Side-chain swaps in a minibinder against a NIPSNAP domain protein

The target is a NIPSNAP domain-containing protein from Actinomycetes, possibly a single domain of it.

Target sequence: MIYELREYTVIPGRMPELVKRFNEYTLRLFKKHDIDCVFCTLTAIGENSHNELIYVVRFESSADRDEKWTTFVADPEWVEALELSEKAAGGPLVSSIRNRILSSAAFE

The site has a helical part, running from target R65 to L82 and including W69, T70, F72 and V73. Beside it lie target strand residues R6, Y8, Y55, S95 to I97 and N99, along with the loop residue V94.

Starting binder, 64 residues: SYHFPFMSKALVRRILRIASKMPNKKEAKKFLKRLNFMRGIPKEELRDVDKIYLELMKAQGRNN

The binder makes most of its contacts through F31, R34, L35, F37, M38 and R39 in its second helix, with L11 and R14 contributing from the first. All structures and binding effects here are computed rather than measured, and they may be mistaken. Each trial is compared with the working design, the best one so far.

Trial 1 is L11K, in the binder's first helix, where leucine rests against target D66. The predicted binding verdict is much worsened. The variant has no reliably placed complex, so its contacts offer no explanation. Lysine might be expected to pair with the aspartate, but a nonpolar side chain may matter more here, perhaps for the binder's own fold. The swap is dropped.

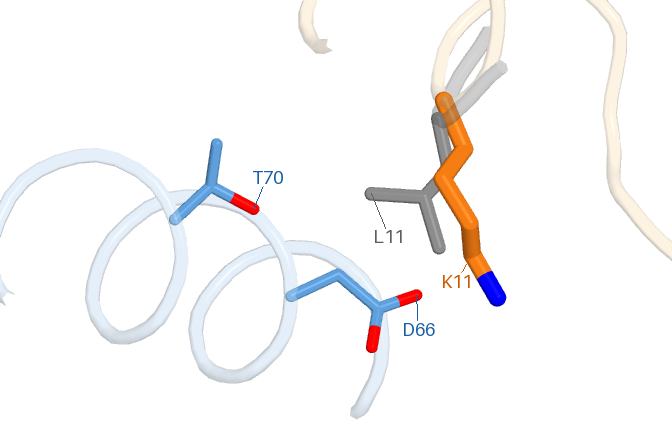
Binder L11K near target D66 and T70, with the old side chain in gray, the new one in orange and target residues in blue. The close-ups each come from a single predicted structure, whose polar contacts are dashed; a bond that most other predictions lack is treated as absent in the text.

Trial 2 is I18L+K43L. Binder I18, in the first helix, grazes target T70 and A74, and binder K43, in the third, just reaches target I97. The computed call on binding is unfavorable. The new L18 sits against target T70 and A74, while binder L43 makes no lasting contact. Closer packing at position 18 does not explain a loss, and neither swap can be blamed alone. Both are set aside.

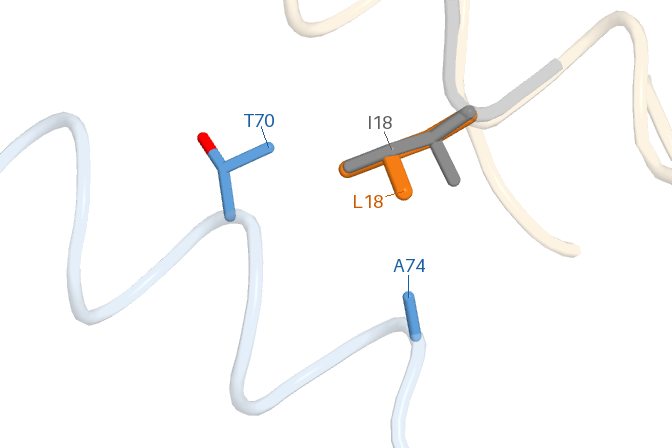
Binder I18L with target T70 and A74.

Trial 3 is F31K, in the second helix, where the binder's ring lies over target V73 and A74. The model gives severely impaired binding, with no dependable arrangement of the two chains. A charged, flexible side chain is probably a poor cover for this small nonpolar patch. Binder F31 stays.

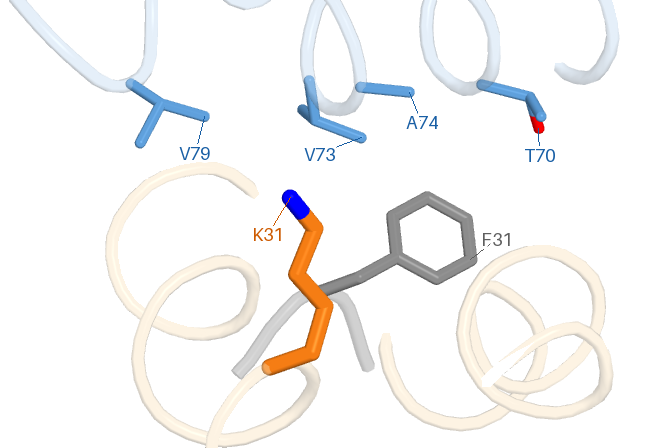
Binder F31K with target T70, V73, A74 and V79.

Trial 4 is I15M, at a first-helix position that only brushes target T70. In the prediction, the swap appears to impair binding. The methionine finds no stable partner on the target, although binder R14 now leans on target T70. These small shifts do not account for the result. The starting sequence remains the working design.

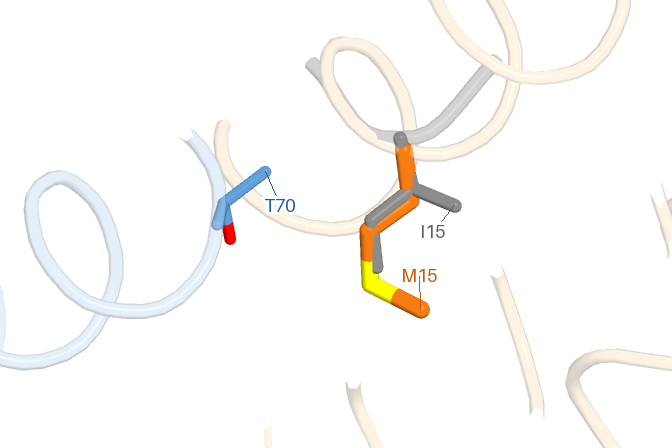
Binder I15M beside target T70.

Trial 5 is R39N, at the end of the second helix. The binder's arginine forms a salt bridge with target D66 and backbone hydrogen bonds to target R65 and N99, but it also sits near the positive charge of R65. In this model, the swap leaves the binder about as good at binding as before. Asparagine hydrogen bonds to target R65. Elsewhere, binder F37 meets target S95, binder M38 meets target R6, and binder K43 bonds to the backbone of target V94. These gains and the relief of repulsion may offset the lost salt bridge. The swap is not kept.

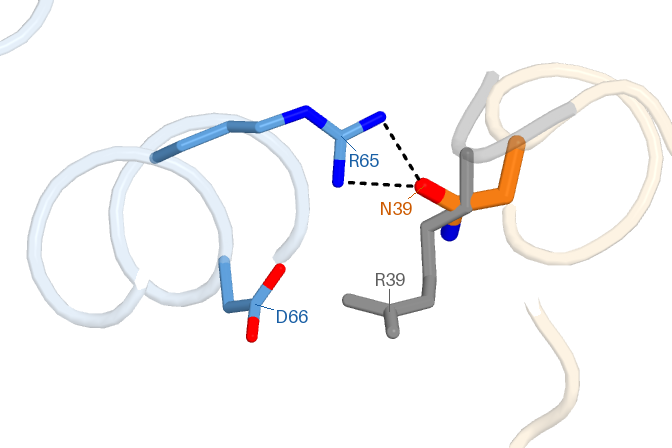
Binder R39N with target R65 and D66.

Trial 6 is K25R+F31Y, both in the second helix. Binder K25 has no regular target contact, and binder F31 covers target V73 and A74. The modeled complex suggests that the pair tightens binding. Tyrosine keeps the ring's packing and adds a hydrogen bond to the backbone of target T70, while binder I18 settles onto that same threonine. Binder R25 stays out of the interface. The added hydroxyl is the likelier cause, though it is not tested alone. Both swaps enter the working design.

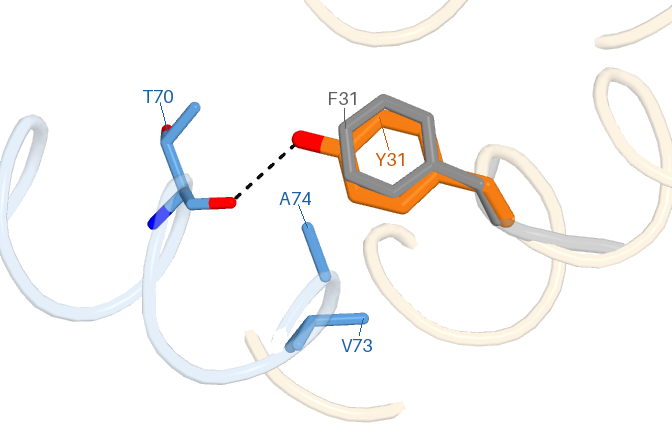
Binder F31Y with target T70, V73 and A74.

Trial 7 is Y31F+E44S. Binder Y31 bonds to the backbone of target T70 and covers V73 and A74, while binder E44, in the third helix, has no consistent target partner. Predicted binding is sharply worsened. Phenylalanine still covers the patch, but the hydrogen bond is gone, as is the packing of binder I18 on target T70. Binder S44 makes no lasting contact. This again points to the hydroxyl, although losing a helix-friendly glutamate could also contribute. The working design keeps Y31 and E44.

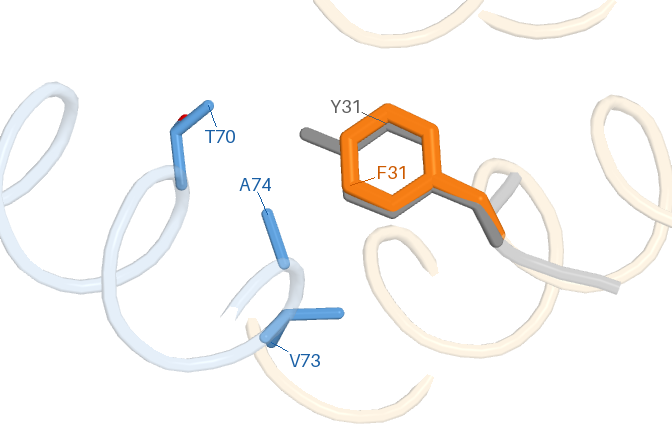
Binder Y31F with target T70, V73 and A74.

Trial 8 is L11Y+F37Y. Binder L11 touches target D66, and binder F37 lies across target V94, S96 and I97. Evaluated in the model, the pair is strongly unfavorable for binding. No trustworthy complex emerges. Tyrosine may be too bulky at position 11 or too polar at position 37, and this trial cannot separate the two. Neither is kept.

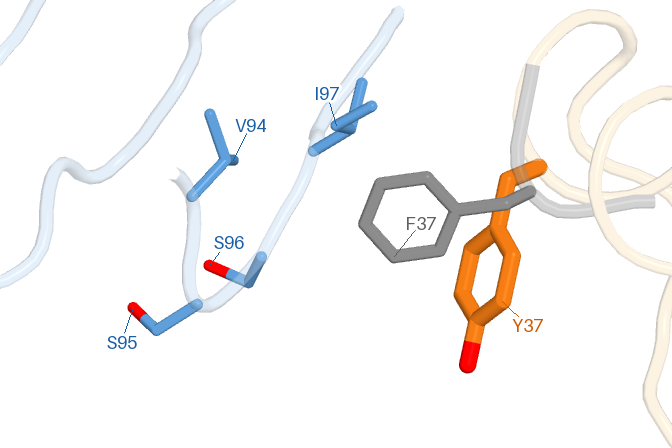
Binder F37Y with target V94, S95, S96 and I97.

Trial 9 is R14N, in the first helix, where the binder's arginine forms a salt bridge with target E67. The model returns improved binding. The shorter asparagine hydrogen bonds to target T70. Binder R34 gains packing on target V73, and binder F37 gains packing on target Y8 and a backbone hydrogen bond to target R6, while binder R39 loses its backbone bond to target N99. A short polar link to the target helix may seat the binder better than a flexible salt bridge does. N14 is carried forward.

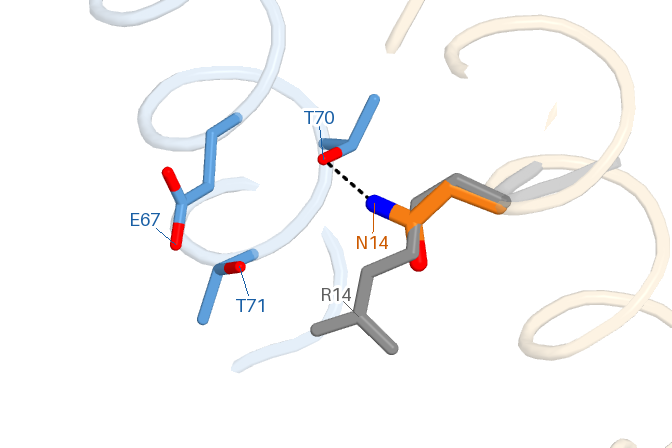
Binder R14N with target E67, T70 and T71.

Trial 10 is N14S+F37K. Binder N14 bonds to target T70, and binder F37 contacts target Y8, V94 and I97, with a backbone bond to R6. The pair appears to impair predicted binding greatly, and the binder can no longer be placed with confidence. Putting a charge where a ring met nonpolar side chains is a plausible cause, but serine may also be too short to reach the threonine. Both swaps are dropped.

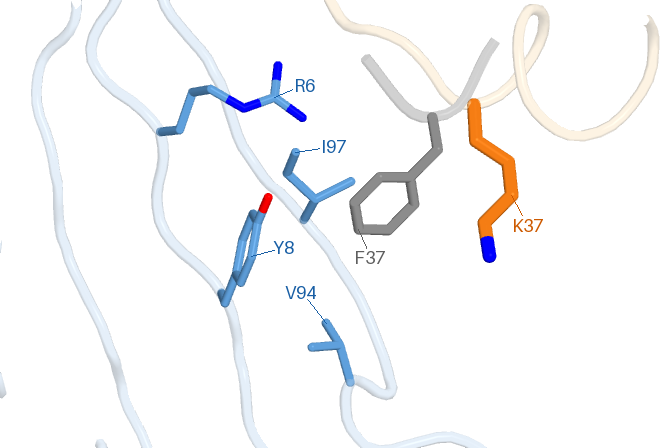
Binder F37K, laid onto the earlier design's pose, with target R6, Y8, V94 and I97.

Trial 11 is R39E. Binder R39 still pairs with target D66 and bonds through its backbone to the like-charged target R65. In this model, the charge reversal leaves the binder far worse at binding, with no well-defined complex to inspect. Glutamate could in principle attract target R65, but repulsion from D66 may dominate, which would fit the tolerance for neutral asparagine. Binder R39 stays.

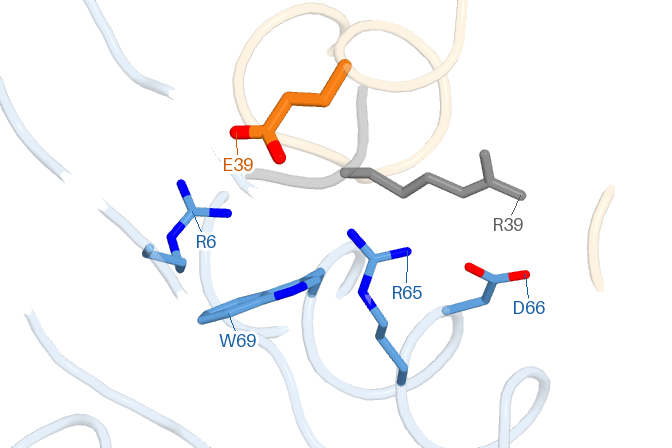
Binder R39E, laid onto the earlier design's pose, with target R6, R65, D66 and W69.

Trial 12 is N14L+P23K. Binder N14 holds its hydrogen bond to target T70, and binder P23 sits in a loop with no steady partner on the target. The modeled complex suggests looser binding. Leucine rests on target E67 and T70, but its side chain cannot hydrogen bond. The second helix trades some contacts for others, losing those of binder R34 with target V73, binder L35 with target W69 and binder F37 with target R6. The missing polar link may be responsible, or the proline may have been shaping the loop. The working design is unchanged.

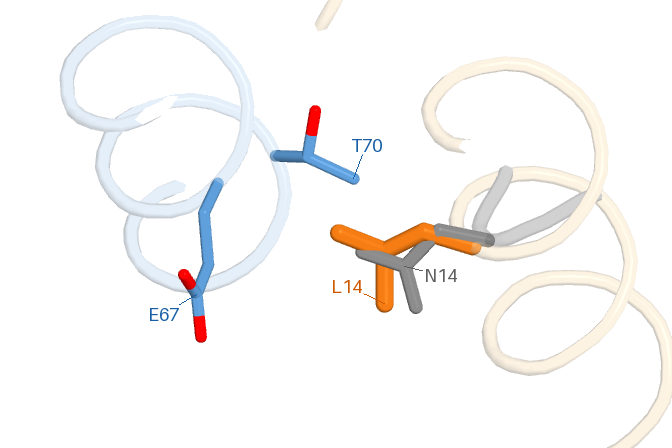
Binder N14L with target E67 and T70.

Trial 13 is M38F+R39M. Binder M38 sits among target W69, F72, V73 and W78, with backbone bonds to target R6 and R65, and binder R39 lies by target R65 and D66. The predicted verdict on binding is improved. Phenylalanine keeps the backbone bond to target R6 and packs against R6, W69, F72 and V73, while the new M39 lies on target W69 and T70. Binder M22 also reaches target A74, and binder F37 spreads onto target S95 and S96, though a few other contacts lapse. The ring may fill the aromatic pocket better, and methionine may help by replacing mixed charge effects with packing. The credit cannot be divided, and both swaps are carried forward.

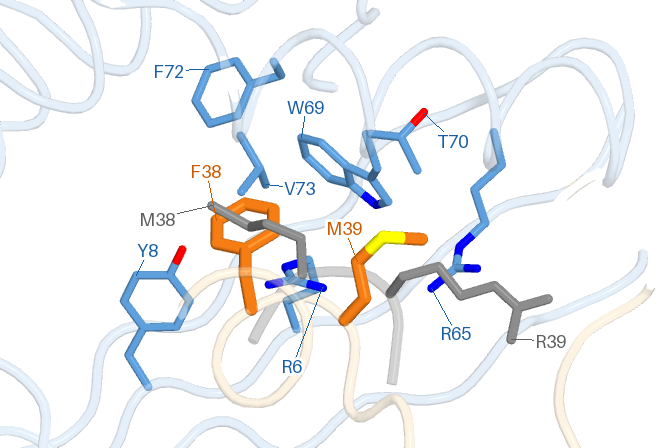
Binder M38F+R39M with target R6, Y8, R65, W69, T70, F72 and V73.

Trial 14 is R34M+F38I. Binder R34 lies against target V73 and hydrogen bonds to its backbone, and binder F38 occupies the aromatic pocket. The computed call is strongly unfavorable. Methionine keeps the packing on target V73 without the bond. Isoleucine touches target W69 and V73 but no longer packs against F72 or R6. Binder M39 gains contacts with target R65 and D66. An underfilled pocket, the lost hydrogen bond or both could explain the drop. Neither swap is kept.

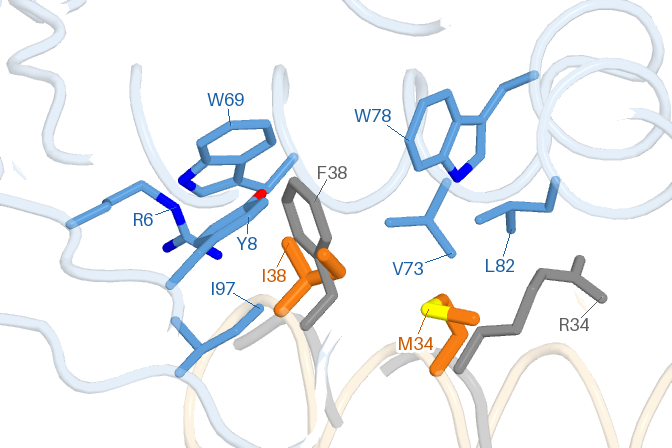
Binder R34M+F38I with target R6, Y8, W69, V73, W78, L82 and I97.

Trial 15 is N14R, which restores the binder's original arginine in place of the asparagine bonded to target T70. It appears to have little effect on predicted binding. This time arginine hydrogen bonds to target T70, T71 and the backbone of E67, and also packs against E67. Since the earlier arginine lacked the bond to T70, that bond may matter more than which residue supplies it. The working design keeps N14.

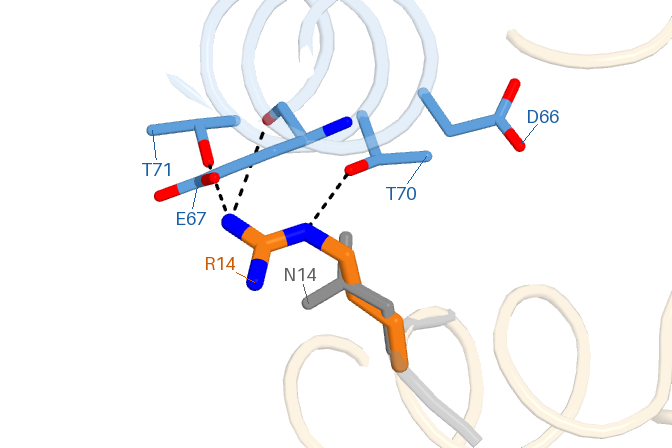
Binder N14R with target D66, E67, T70 and T71.

Trial 16 is F37Y+F38Y. Binder F37 runs along target V94 to I97, and binder F38 packs against target R6, W69, F72 and V73. In this model, the two hydroxyls leave the binder much worse at binding. Binder Y37 bonds to the backbone of target V94 but keeps its packing only on I97. Binder Y38 leaves target W69 and F72, touching V73, W78 and I97 instead. Polar tips probably pull the rings off their nonpolar seats, though either swap could dominate. Both are dropped.

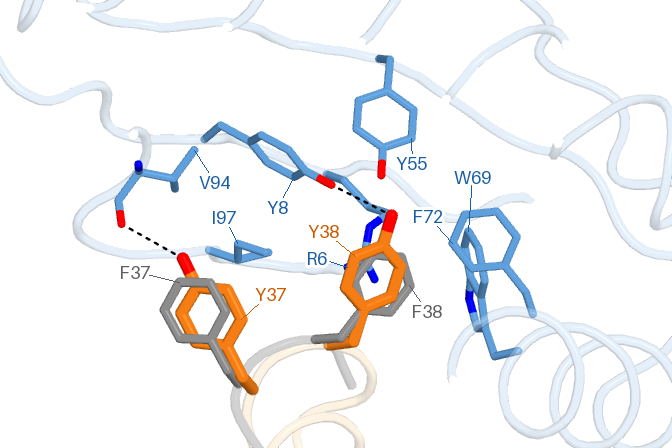
Binder F37Y+F38Y with target R6, Y8, Y55, W69, F72, V94 and I97.

Trial 17 is R34V+F38W, replacing the binder arginine that bonds to target V73 and the phenylalanine in the pocket. The modeled complex suggests far looser binding, and the binder's placement is too uncertain to give contacts. Tryptophan may be too large for the pocket, while valine has no side-chain hydrogen bond to offer and suits helices poorly. Neither is kept.

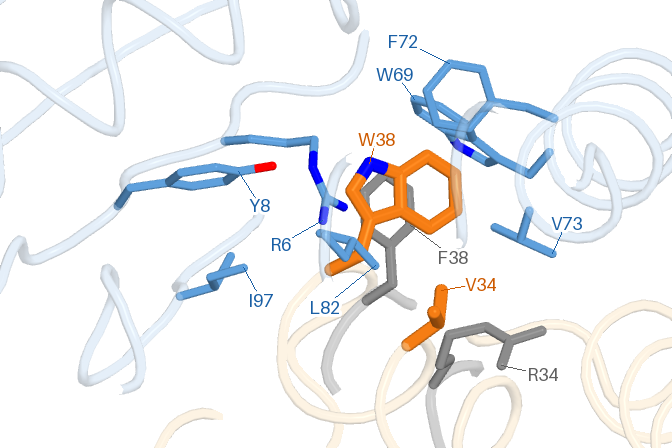
Binder R34V+F38W with target R6, Y8, W69, F72, V73, L82 and I97.

The best design overall comes from trial 13 and carries R14N+K25R+F31Y+M38F+R39M. It is predicted to bind far better than the start, with a confidently modeled interface.

Final binder: SYHFPFMSKALVRNILRIASKMPNRKEAKKYLKRLNFFMGIPKEELRDVDKIYLELMKAQGRNN

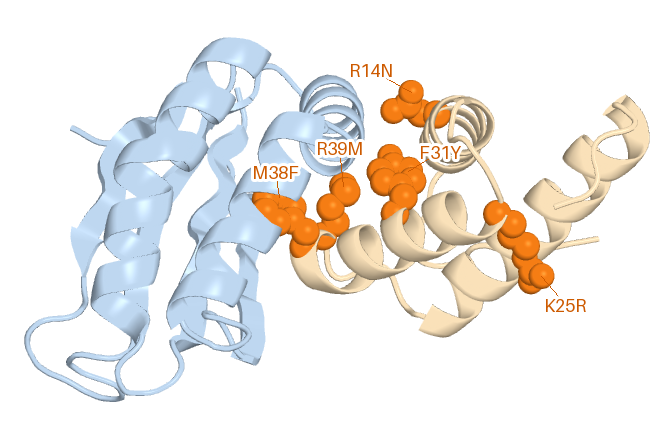
The whole final complex, with the target in pale blue, the binder in pale orange and the side chains that differ from the start as orange spheres.

The predictions favor a binder whose second helix presents a mostly nonpolar face to this target. Phenylalanine at binder position 38 fits against target W69, F72 and V73, and another at binder position 37 covers target V94 to I97. Binder L35 and M39 pack around target T70, with neutral residues acceptable at position 39 despite the lost salt bridge. Hydrogen bonds to the target helix border this core: binder Y31 to the backbone of target T70, binder R34 to the backbone of target V73, and a polar residue at binder position 14 to target T70.

The predictions disfavor lysine at binder positions 11 and 31, glutamate at 39 and methionine at 15. On the less direct evidence of paired swaps, they also disfavor lysine or tyrosine at binder position 37, isoleucine, tyrosine or tryptophan at 38, and side chains that give up the hydrogen bonds at 14, 31 and 34.